The starting design was an 88-residue minibinder against a peptidase C-terminal archaeal/bacterial domain-containing protein from Microcystis aeruginosa. It paired a strand with each of two target strands and laid a helix across the adjoining sheet. All structures and binding outcomes here were computed, not measured.

Target sequence: MGSNDTSDFYRFSVFGSRQLTAVVNGLSSDADLRLIRDIDSDGILDAGELVASSTNLGTSPESINRLLGTGDYYLQVYQFSGDTNYNLGVTLI

Starting binder: DRKVKADFPDEYGGMFVVNSNGKPKFSPSQVREMYELLLKEYGEDGVKKVYSIFIDAFMKGKSKKEMVELFRKNGFDKFADLFDKYYQ

Predicted complex (target, then binder):
Amino acid sequence: MGSNDTSDFYRFSVFGSRQLTAVVNGLSSDADLRLIRDIDSDGILDAGELVASSTNLGTSPESINRLLGTGDYYLQVYQFSGDTNYNLGVTLI
Amino acid sequence: DRKVKADFPDEYGGMFVVNSNGKPKFSPSQVREMYELLLKEYGEDGVKKVYSIFIDAFMKGKSKKEMVELFRKNGFDKFADLFDKYYQ
Repeated sequence: MGSNDTSDFYRFSVFGSRQLTAVVNGLSSDADLRLIRDIDSDGILDAGELVASSTNLGTSPESINRLLGTGDYYLQVYQFSGDTNYNLGVTLI
Repeated sequence: DRKVKADFPDEYGGMFVVNSNGKPKFSPSQVREMYELLLKEYGEDGVKKVYSIFIDAFMKGKSKKEMVELFRKNGFDKFADLFDKYYQ
């Protein structure tokens, strides 16, 4: 039996200090938003540190707001059904 | 859609939008152009205010037209013109 493909990943880097705000809306089914710091930079996020998450139920918007230091990060949209539509909006300042 | 990579390649910040199909609404050069216009015309406080307006409207599911109107209402006409041009 195969496994579900449940995640979309969006990579970014911070140099210095930045305020991250990330929002997921337009959800067609349940999803979570996770912010992960990439420790080993291998392009596969198995060993990242979970920095923040948004786990609202149903199709409610997800959001994360965090002041981030220097590092490599991913935003992960975790799709419980594996077939979720959404829009992701991000500001870094 | 299992895995889509998009880089946000801007060391001074920016406004990024992508849908589940992985198509960015703005190119990297457009993101940079918008940031530079905001900083030049309105200063750091203006960048923060515009981003705050955008994020709140985005979370509420506002349309492109509604967002452009909000930018103009708050005195950001030059940015509103650029956003209207680039936001697809």

The binder's first strand made backbone hydrogen bonds from Ala6 and Phe8 to target Arg11. Its second strand and flanking loops, from Gly14 to Ser20, ran along target Tyr86 to Leu92. Its second helix set Tyr51, Ile55, Phe58 and Met59 against a surface that included target Val23, Gly89, Thr91 and Ile93. Each candidate was built on, and compared with, the best design so far, which I call the template.

The first candidate changed Lys25 to Tyr, at a loop position with no stable target contact. With this substitution, the complex was predicted to be about as stable as before. Tyr25 hydrogen bonded to target Asn87, while binder Met15 lost its contact with target Thr91, possibly offsetting the gain. The template stayed as it was.

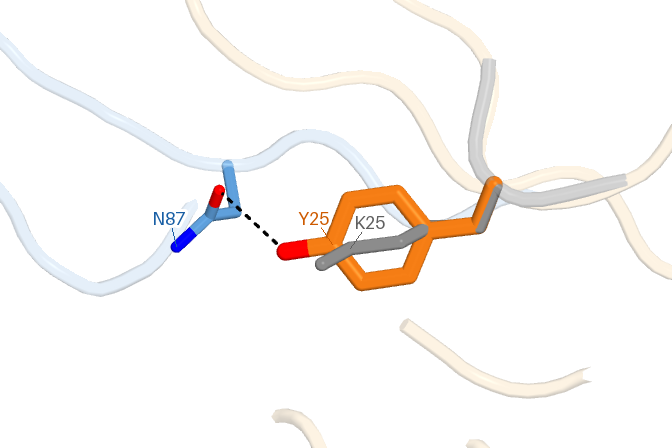
Lys25 to Tyr beside target Asn87, with the old side chain gray, the new one orange and target residues blue. Dashes in these pictures mark polar contacts in a single prediction; the description keeps to bonds found in a majority of the models.

Next came Arg2 to Pro with Met59 to Tyr. Arg2 had only grazed target Asp5, Thr6 and Ser7, while Met59 lay against target Val23 and Pro61. The pair improved predicted binding and became the template. Pro2 settled against target Phe9 and Tyr74, and Tyr59 kept methionine's partners while also reaching target Ser63. Proline sits well against aromatic rings and tyrosine can cover more of a sheet, so either could have helped.

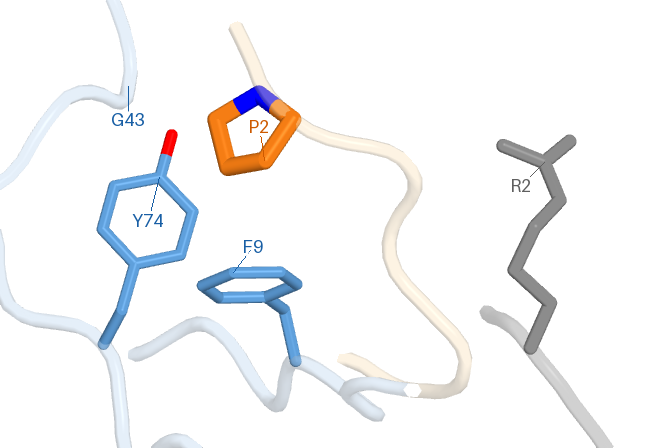
Arg2 to Pro near target Phe9, Gly43 and Tyr74, with the old binder laid onto the new pose.

Phe8 to Leu was combined with Phe54 to Tyr. Phe8 had rested against target Phe12 and Val90, and Phe54 just brushed target Thr91. In sum, this was a predicted setback. Leu8 contacted target Tyr10, Phe12 and Val90, and Tyr54 leaned on target Thr91, so packing was not obviously poorer. Binder Glu11 lost a backbone hydrogen bond to target Arg18, but others formed elsewhere, leaving the cause unclear.

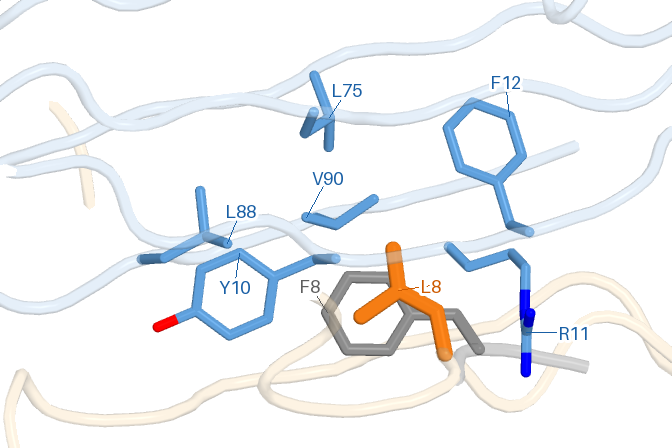
Phe8 to Leu among target Tyr10, Arg11, Phe12, Leu75, Leu88 and Val90.

Lys25 to Tyr was then tried on the current template, where the lysine again had no lasting partner. This sequence was predicted to bind more tightly and was carried forward. Tyr25 made the same hydrogen bond to target Asn87 as before, its hydroxyl a natural match for an amide. The template had already lost the Met15 contact with target Thr91, so perhaps the bond now came at less cost, although binder Asp10 and Glu11 did give up contacts.

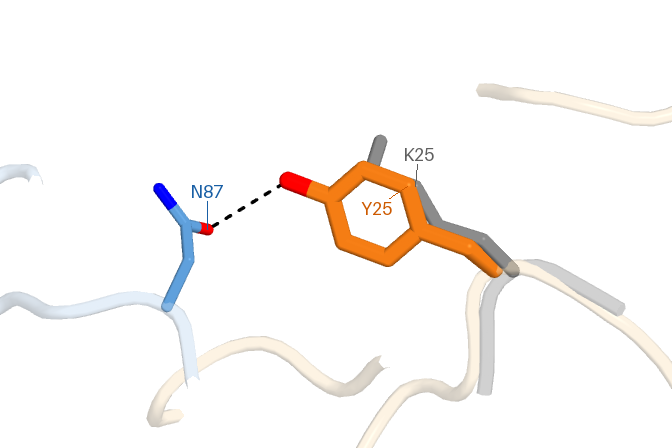
Lys25 to Tyr with target Asn87.

Another candidate paired Phe16 to Tyr with Phe58 to Val. Phe16 had shared a backbone hydrogen bond with target Val90, while Phe58 covered target Val23, Asn25, Asn87, Leu88 and Gly89. Computed affinity fell relative to the template. Tyr16 kept its strand pairing, but the Val58 side chain reached only target Val23. Glycine leaves a hollow in a sheet that a ring can fill, so uncovering target Gly89 was a plausible cause, though this pair could not isolate it.

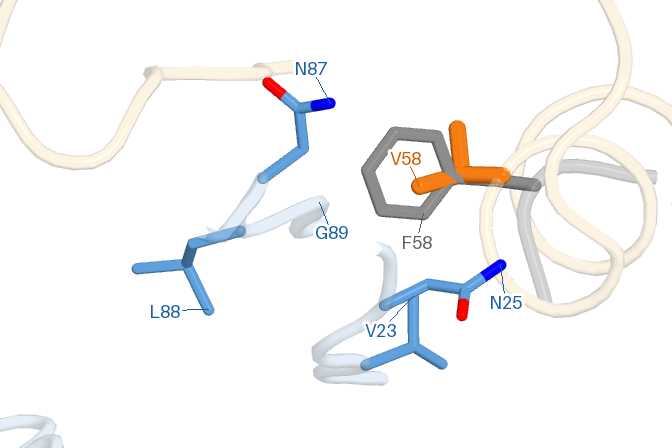
Phe58 to Val with target Val23, Asn25, Asn87, Leu88 and Gly89.

Lys3 to Phe came with Ser20 to Leu. Lys3 had skimmed target Phe9, and Ser20 sat against target Asn85 and Tyr86, hydrogen bonding to the latter's backbone through both main chain and side chain. The modelled outcome for binding was a decline. Phe3 still hardly reached target Phe9, and Leu20 kept the main-chain bond but lost the side-chain bond and packing with target Tyr86. A small hydroxyl probably suited this end of the strand pairing better.

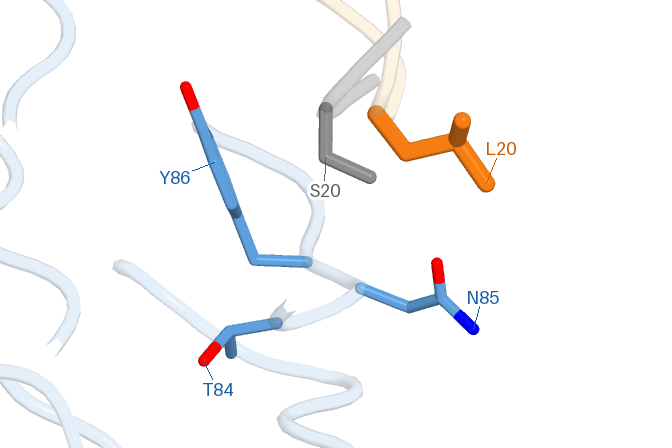
Ser20 to Leu beside target Thr84, Asn85 and Tyr86.

Ala6 to Leu and Tyr51 to Trp enlarged two interface residues, the first touching target Tyr10 and the second target Thr91 and Ile93. With both in place, the complex was expected to be about as stable as the template's. Each new residue kept the same partners, suggesting that there was room for extra bulk but little for it to grip.

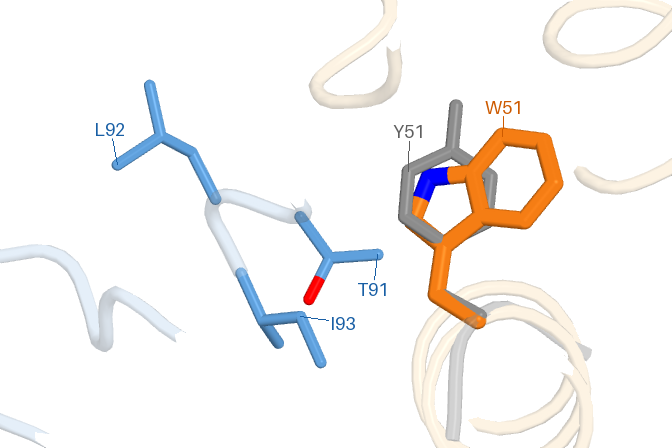
Tyr51 to Trp with target Thr91, Leu92 and Ile93.

Phe16 to Leu was tested with Gly61 to Ala. Phe16 had paired with the backbone of target Val90, and loop residue Gly61 lay at the fringe of target Asn25. Together they weakened predicted binding. The contacts were unchanged and offered no explanation, though a cost to the binder's own packing or loop shape was conceivable.

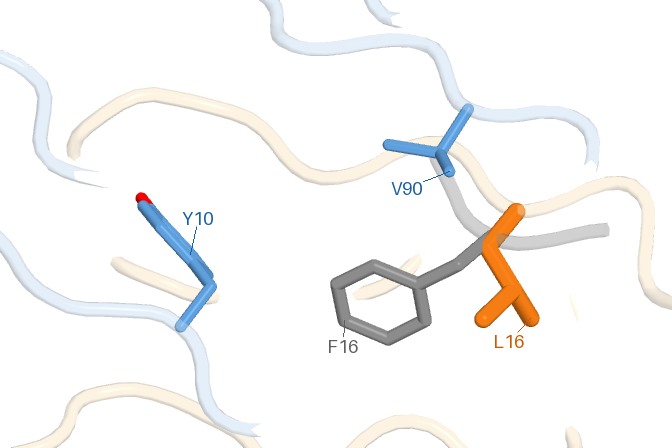
Phe16 to Leu near target Tyr10 and Val90.

Val18 to Lys altered a second-strand residue that had nestled against target Tyr10 and Leu88. The computed verdict was a setback. Lys18 kept the backbone bond to target Leu88 but no longer packed against it. Binder Ala6 also lost target Tyr10, and Ser20 lost its side-chain bond to target Tyr86. Valine is compact and favors strands, so a long, charged replacement likely fitted this hydrophobic spot poorly and disturbed its neighbors.

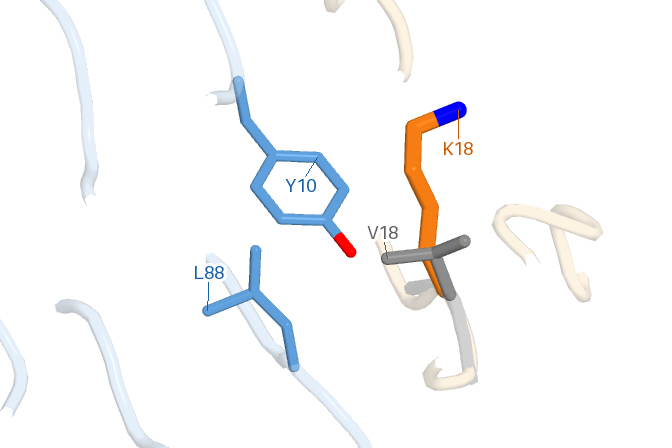
Val18 to Lys with target Tyr10 and Leu88.

Asp1 to Glu was joined by Phe54 to Met. Asp1 had formed a salt bridge with target Arg11, while Phe54 made only glancing contact with target Thr91. This sequence was predicted to bind much more loosely. Glu1 traded the salt bridge for a backbone hydrogen bond with target Gly43, and Met54 had no consistent target contact. Either the lost charge pair or the removal of a ring supporting the helix could have been responsible.

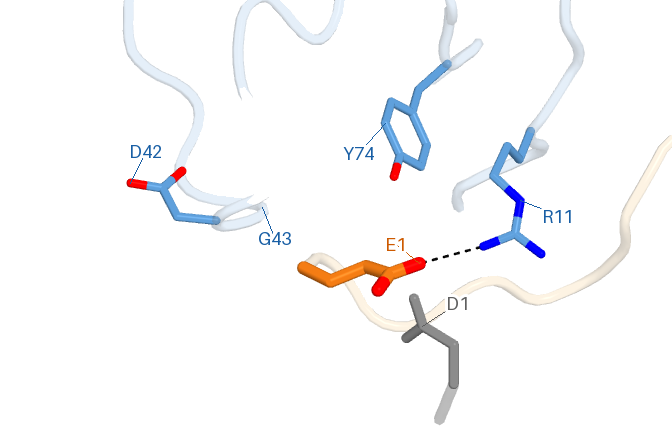
Asp1 to Glu near target Arg11, Asp42, Gly43 and Tyr74, with the old binder laid onto the new pose.

Lys3 to Tyr and Ala6 to Gly changed one residue that scarcely met target Phe9 and another that rested on target Tyr10. Predicted affinity stayed near the template's. Tyr3 now packed against target Phe9, while Gly6 kept its backbone bond to target Arg11 but lost target Tyr10. The gain and loss may have cancelled.

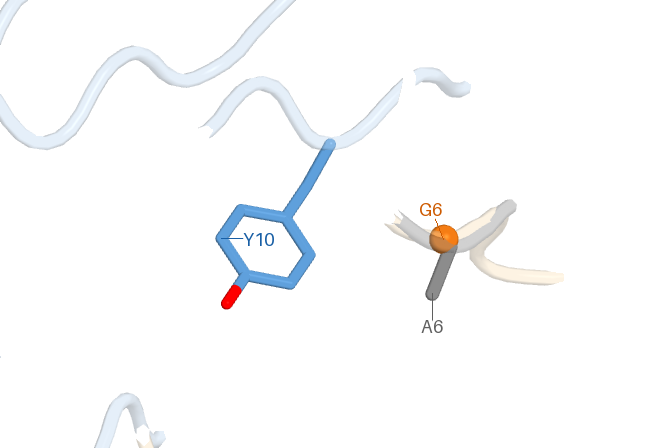
Ala6 to Gly beside target Tyr10.

Val31 to Ser came with Ile55 to Ser. Val31, in the first helix, had no regular target contact, whereas Ile55 lay against target Thr21, Val23, Gly89 and Thr91. The predicted outcome for binding was an improvement, and this became the template. Ser31 stayed out of the interface and Ser55 only grazed it, while binder Asp1 gained contact with target Ile44 and Met15 regained target Thr91. The smaller residue may have let the binder settle differently, but neither serine could be credited alone.

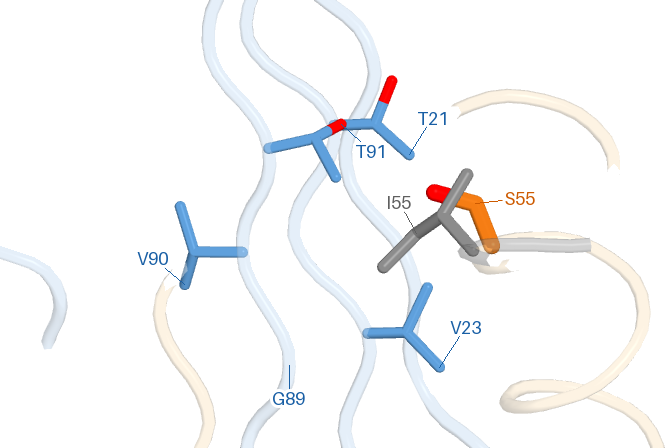
Ile55 to Ser with target Thr21, Val23, Gly89, Val90 and Thr91.

Tyr25 to Phe was combined with Phe58 to Asp. Tyr25 had hydrogen bonded to target Asn87, which also belonged to the patch under Phe58. Given both substitutions, the complex was predicted to be far less stable. No reliable pose emerged, so the new contacts were unknown. On chemical grounds, losing the hydroxyl and putting a carboxylate where a ring had packed could both have been costly.

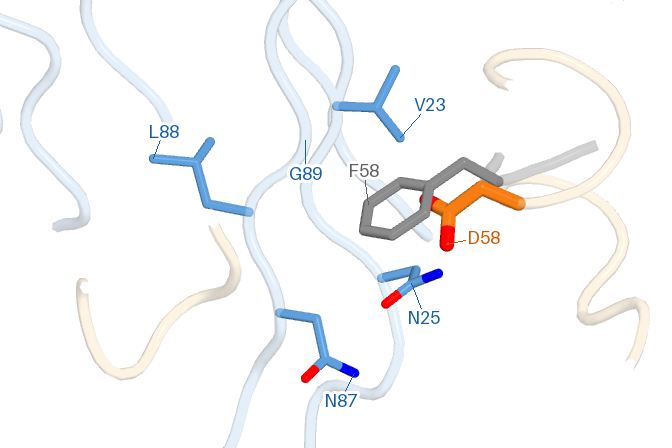
Phe58 to Asp near target Val23, Asn25, Asn87, Leu88 and Gly89, with the variant laid onto the earlier design's pose.

Asp7 to Glu accompanied Phe16 to Tyr. Asp7 had made a salt bridge to target Arg11, and Phe16 its backbone bond to target Val90. The pair had essentially no effect on modelled binding. Glu7 still touched target Arg11 but without the salt bridge, and Tyr16 preserved the strand pairing. That bridge seemed dispensable here, and the tolerance of Tyr16 pointed toward Val58 as the problem in the earlier pair.

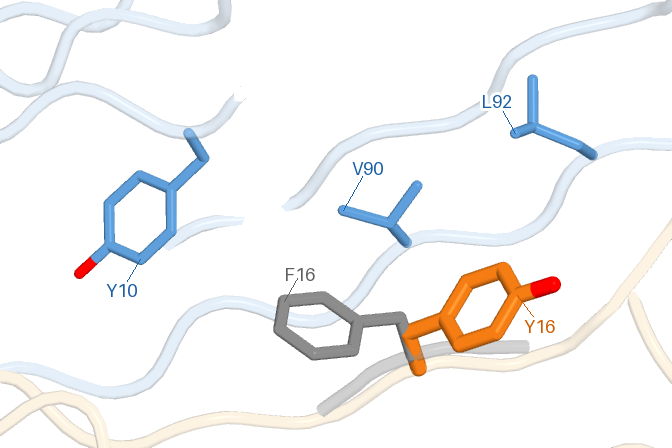
Phe16 to Tyr with target Tyr10, Val90 and Leu92.

Tyr51 to Met replaced the helix residue lying over target Thr91 and Ile93. By prediction, it amounted to a neutral change. Met51 reached both partners, although binder Met15 slipped off target Thr91. Since tryptophan had also been tolerated, a sizeable nonpolar surface seemed sufficient here, with or without a ring.

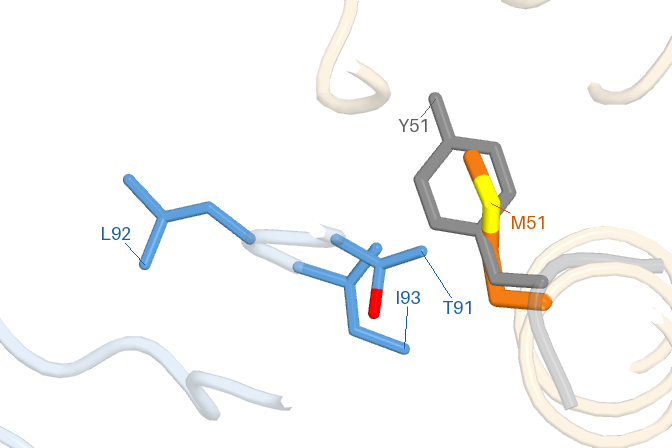
Tyr51 to Met with target Thr91, Leu92 and Ile93.

Lys5 to Arg was paired with Phe8 to Ser. Lys5 had formed a salt bridge with target Asp8, and Phe8 had contacted target Tyr10, Phe12 and Val90. This sequence was predicted to bind about as tightly as the template. Arg5 kept the bridge, and Ser8 gave up the ring's packing but hydrogen bonded to the backbone of target Arg11. Binder Pro9 and Phe16 picked up target Phe12 and Tyr10, respectively, which may have compensated.

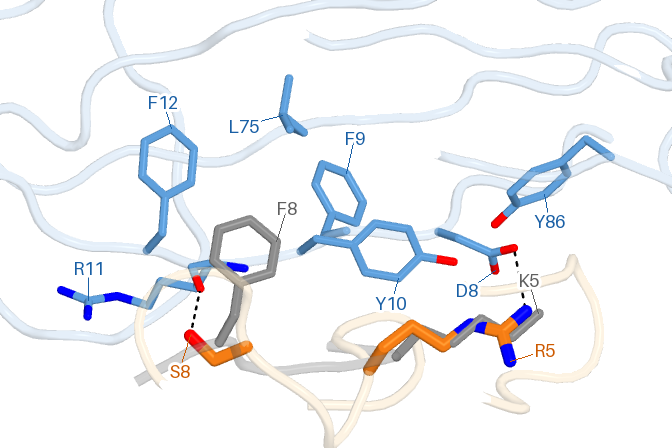
Lys5 to Arg and Phe8 to Ser with target Asp8 through Phe12, Leu75 and Tyr86.

Phe58 to Tyr added a hydroxyl to the ring spanning target Val23, Asn25 and Asn87 through Gly89. Predicted affinity dropped far below the template's. Tyr58 retained all those partners, so lost contacts did not account for it. One possibility is that the hydroxyl was crowded, or buried without a hydrogen-bond partner.

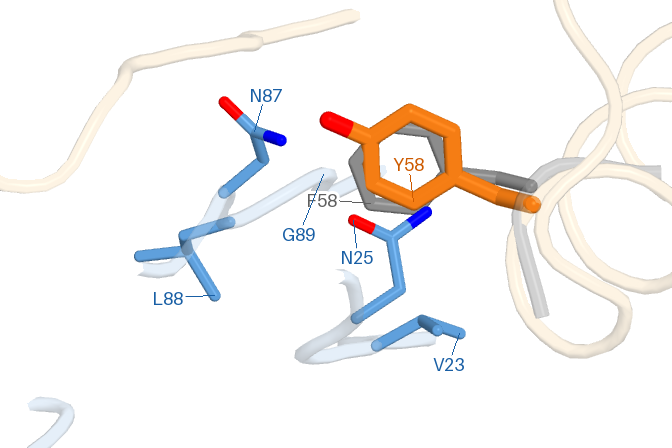
Phe58 to Tyr with target Val23, Asn25, Asn87, Leu88 and Gly89.

Phe58 to Thr exchanged the same ring, over the same target patch, for a short branched side chain. The computed outcome for binding was a steep decline. Like valine, Thr58 kept the backbone hydrogen bond to target Asn25 but packed only against target Val23. As a lone substitution, it gave firmer support to the idea that this patch needed broad nonpolar cover.

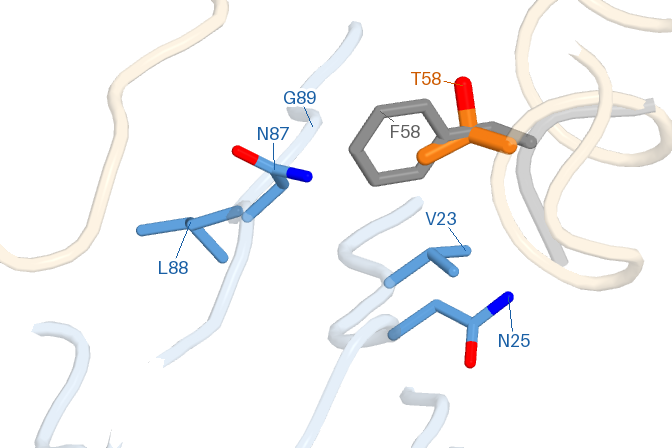
Phe58 to Thr with target Val23, Asn25, Asn87, Leu88 and Gly89.

Val4 to Trp came with Ala6 to Gln, where the old side chains had touched target Arg11 and Tyr10, respectively. With these substitutions, the complex was expected to be roughly as stable as before. Trp4 took over the contact with target Tyr10, Gln6 kept only its backbone bond, and binder Lys3 replaced Lys5 in the salt bridge to target Asp8. The segment seemed to have swapped roles without net benefit.

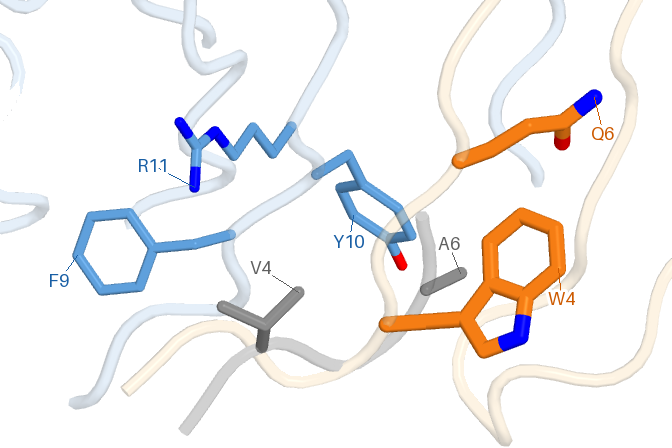
Val4 to Trp and Ala6 to Gln near target Phe9, Tyr10 and Arg11, with the old binder laid onto the new pose.

The best design overall carried Arg2 to Pro, Lys25 to Tyr, Val31 to Ser, Ile55 to Ser and Met59 to Tyr. Its predicted binding was far better than the starting design's, and its interface was modelled with confidence.

Final binder: DPKVKADFPDEYGGMFVVNSNGKPYFSPSQSREMYELLLKEYGEDGVKKVYSIFSDAFYKGKSKKEMVELFRKNGFDKFADLFDKYYQ

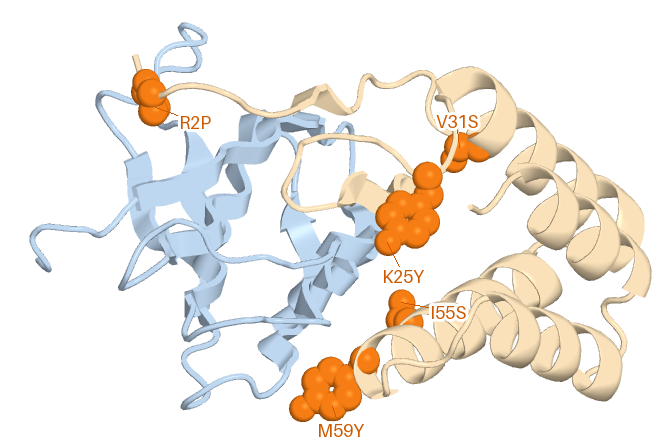
The final complex, with the target pale blue, the binder pale orange and side chains that differ from the start as orange spheres.

For this target, the predictions favored keeping both strand pairings and, above all, phenylalanine at binder position 58 over target Val23 and Gly89. Along the second strand they preferred a compact hydrophobe at 18 and, less certainly, a small hydroxyl at 20 and an aromatic at 16. Tyrosine at 25, reaching target Asn87, helped once Pro2 and Tyr59 were present. Those two were favored only as a pair, as were the serines at 31 and 55. Position 51 accepted several large side chains, and positions 3 to 8 tolerated a good deal, often as neighbors took over contacts.

The predictions argued against shortening the side chain at 58 or adding polarity to it, even a single hydroxyl, and against lysine at 18. They also suggested caution with Phe54, since both candidates that replaced it fared worse, although each carried a second substitution.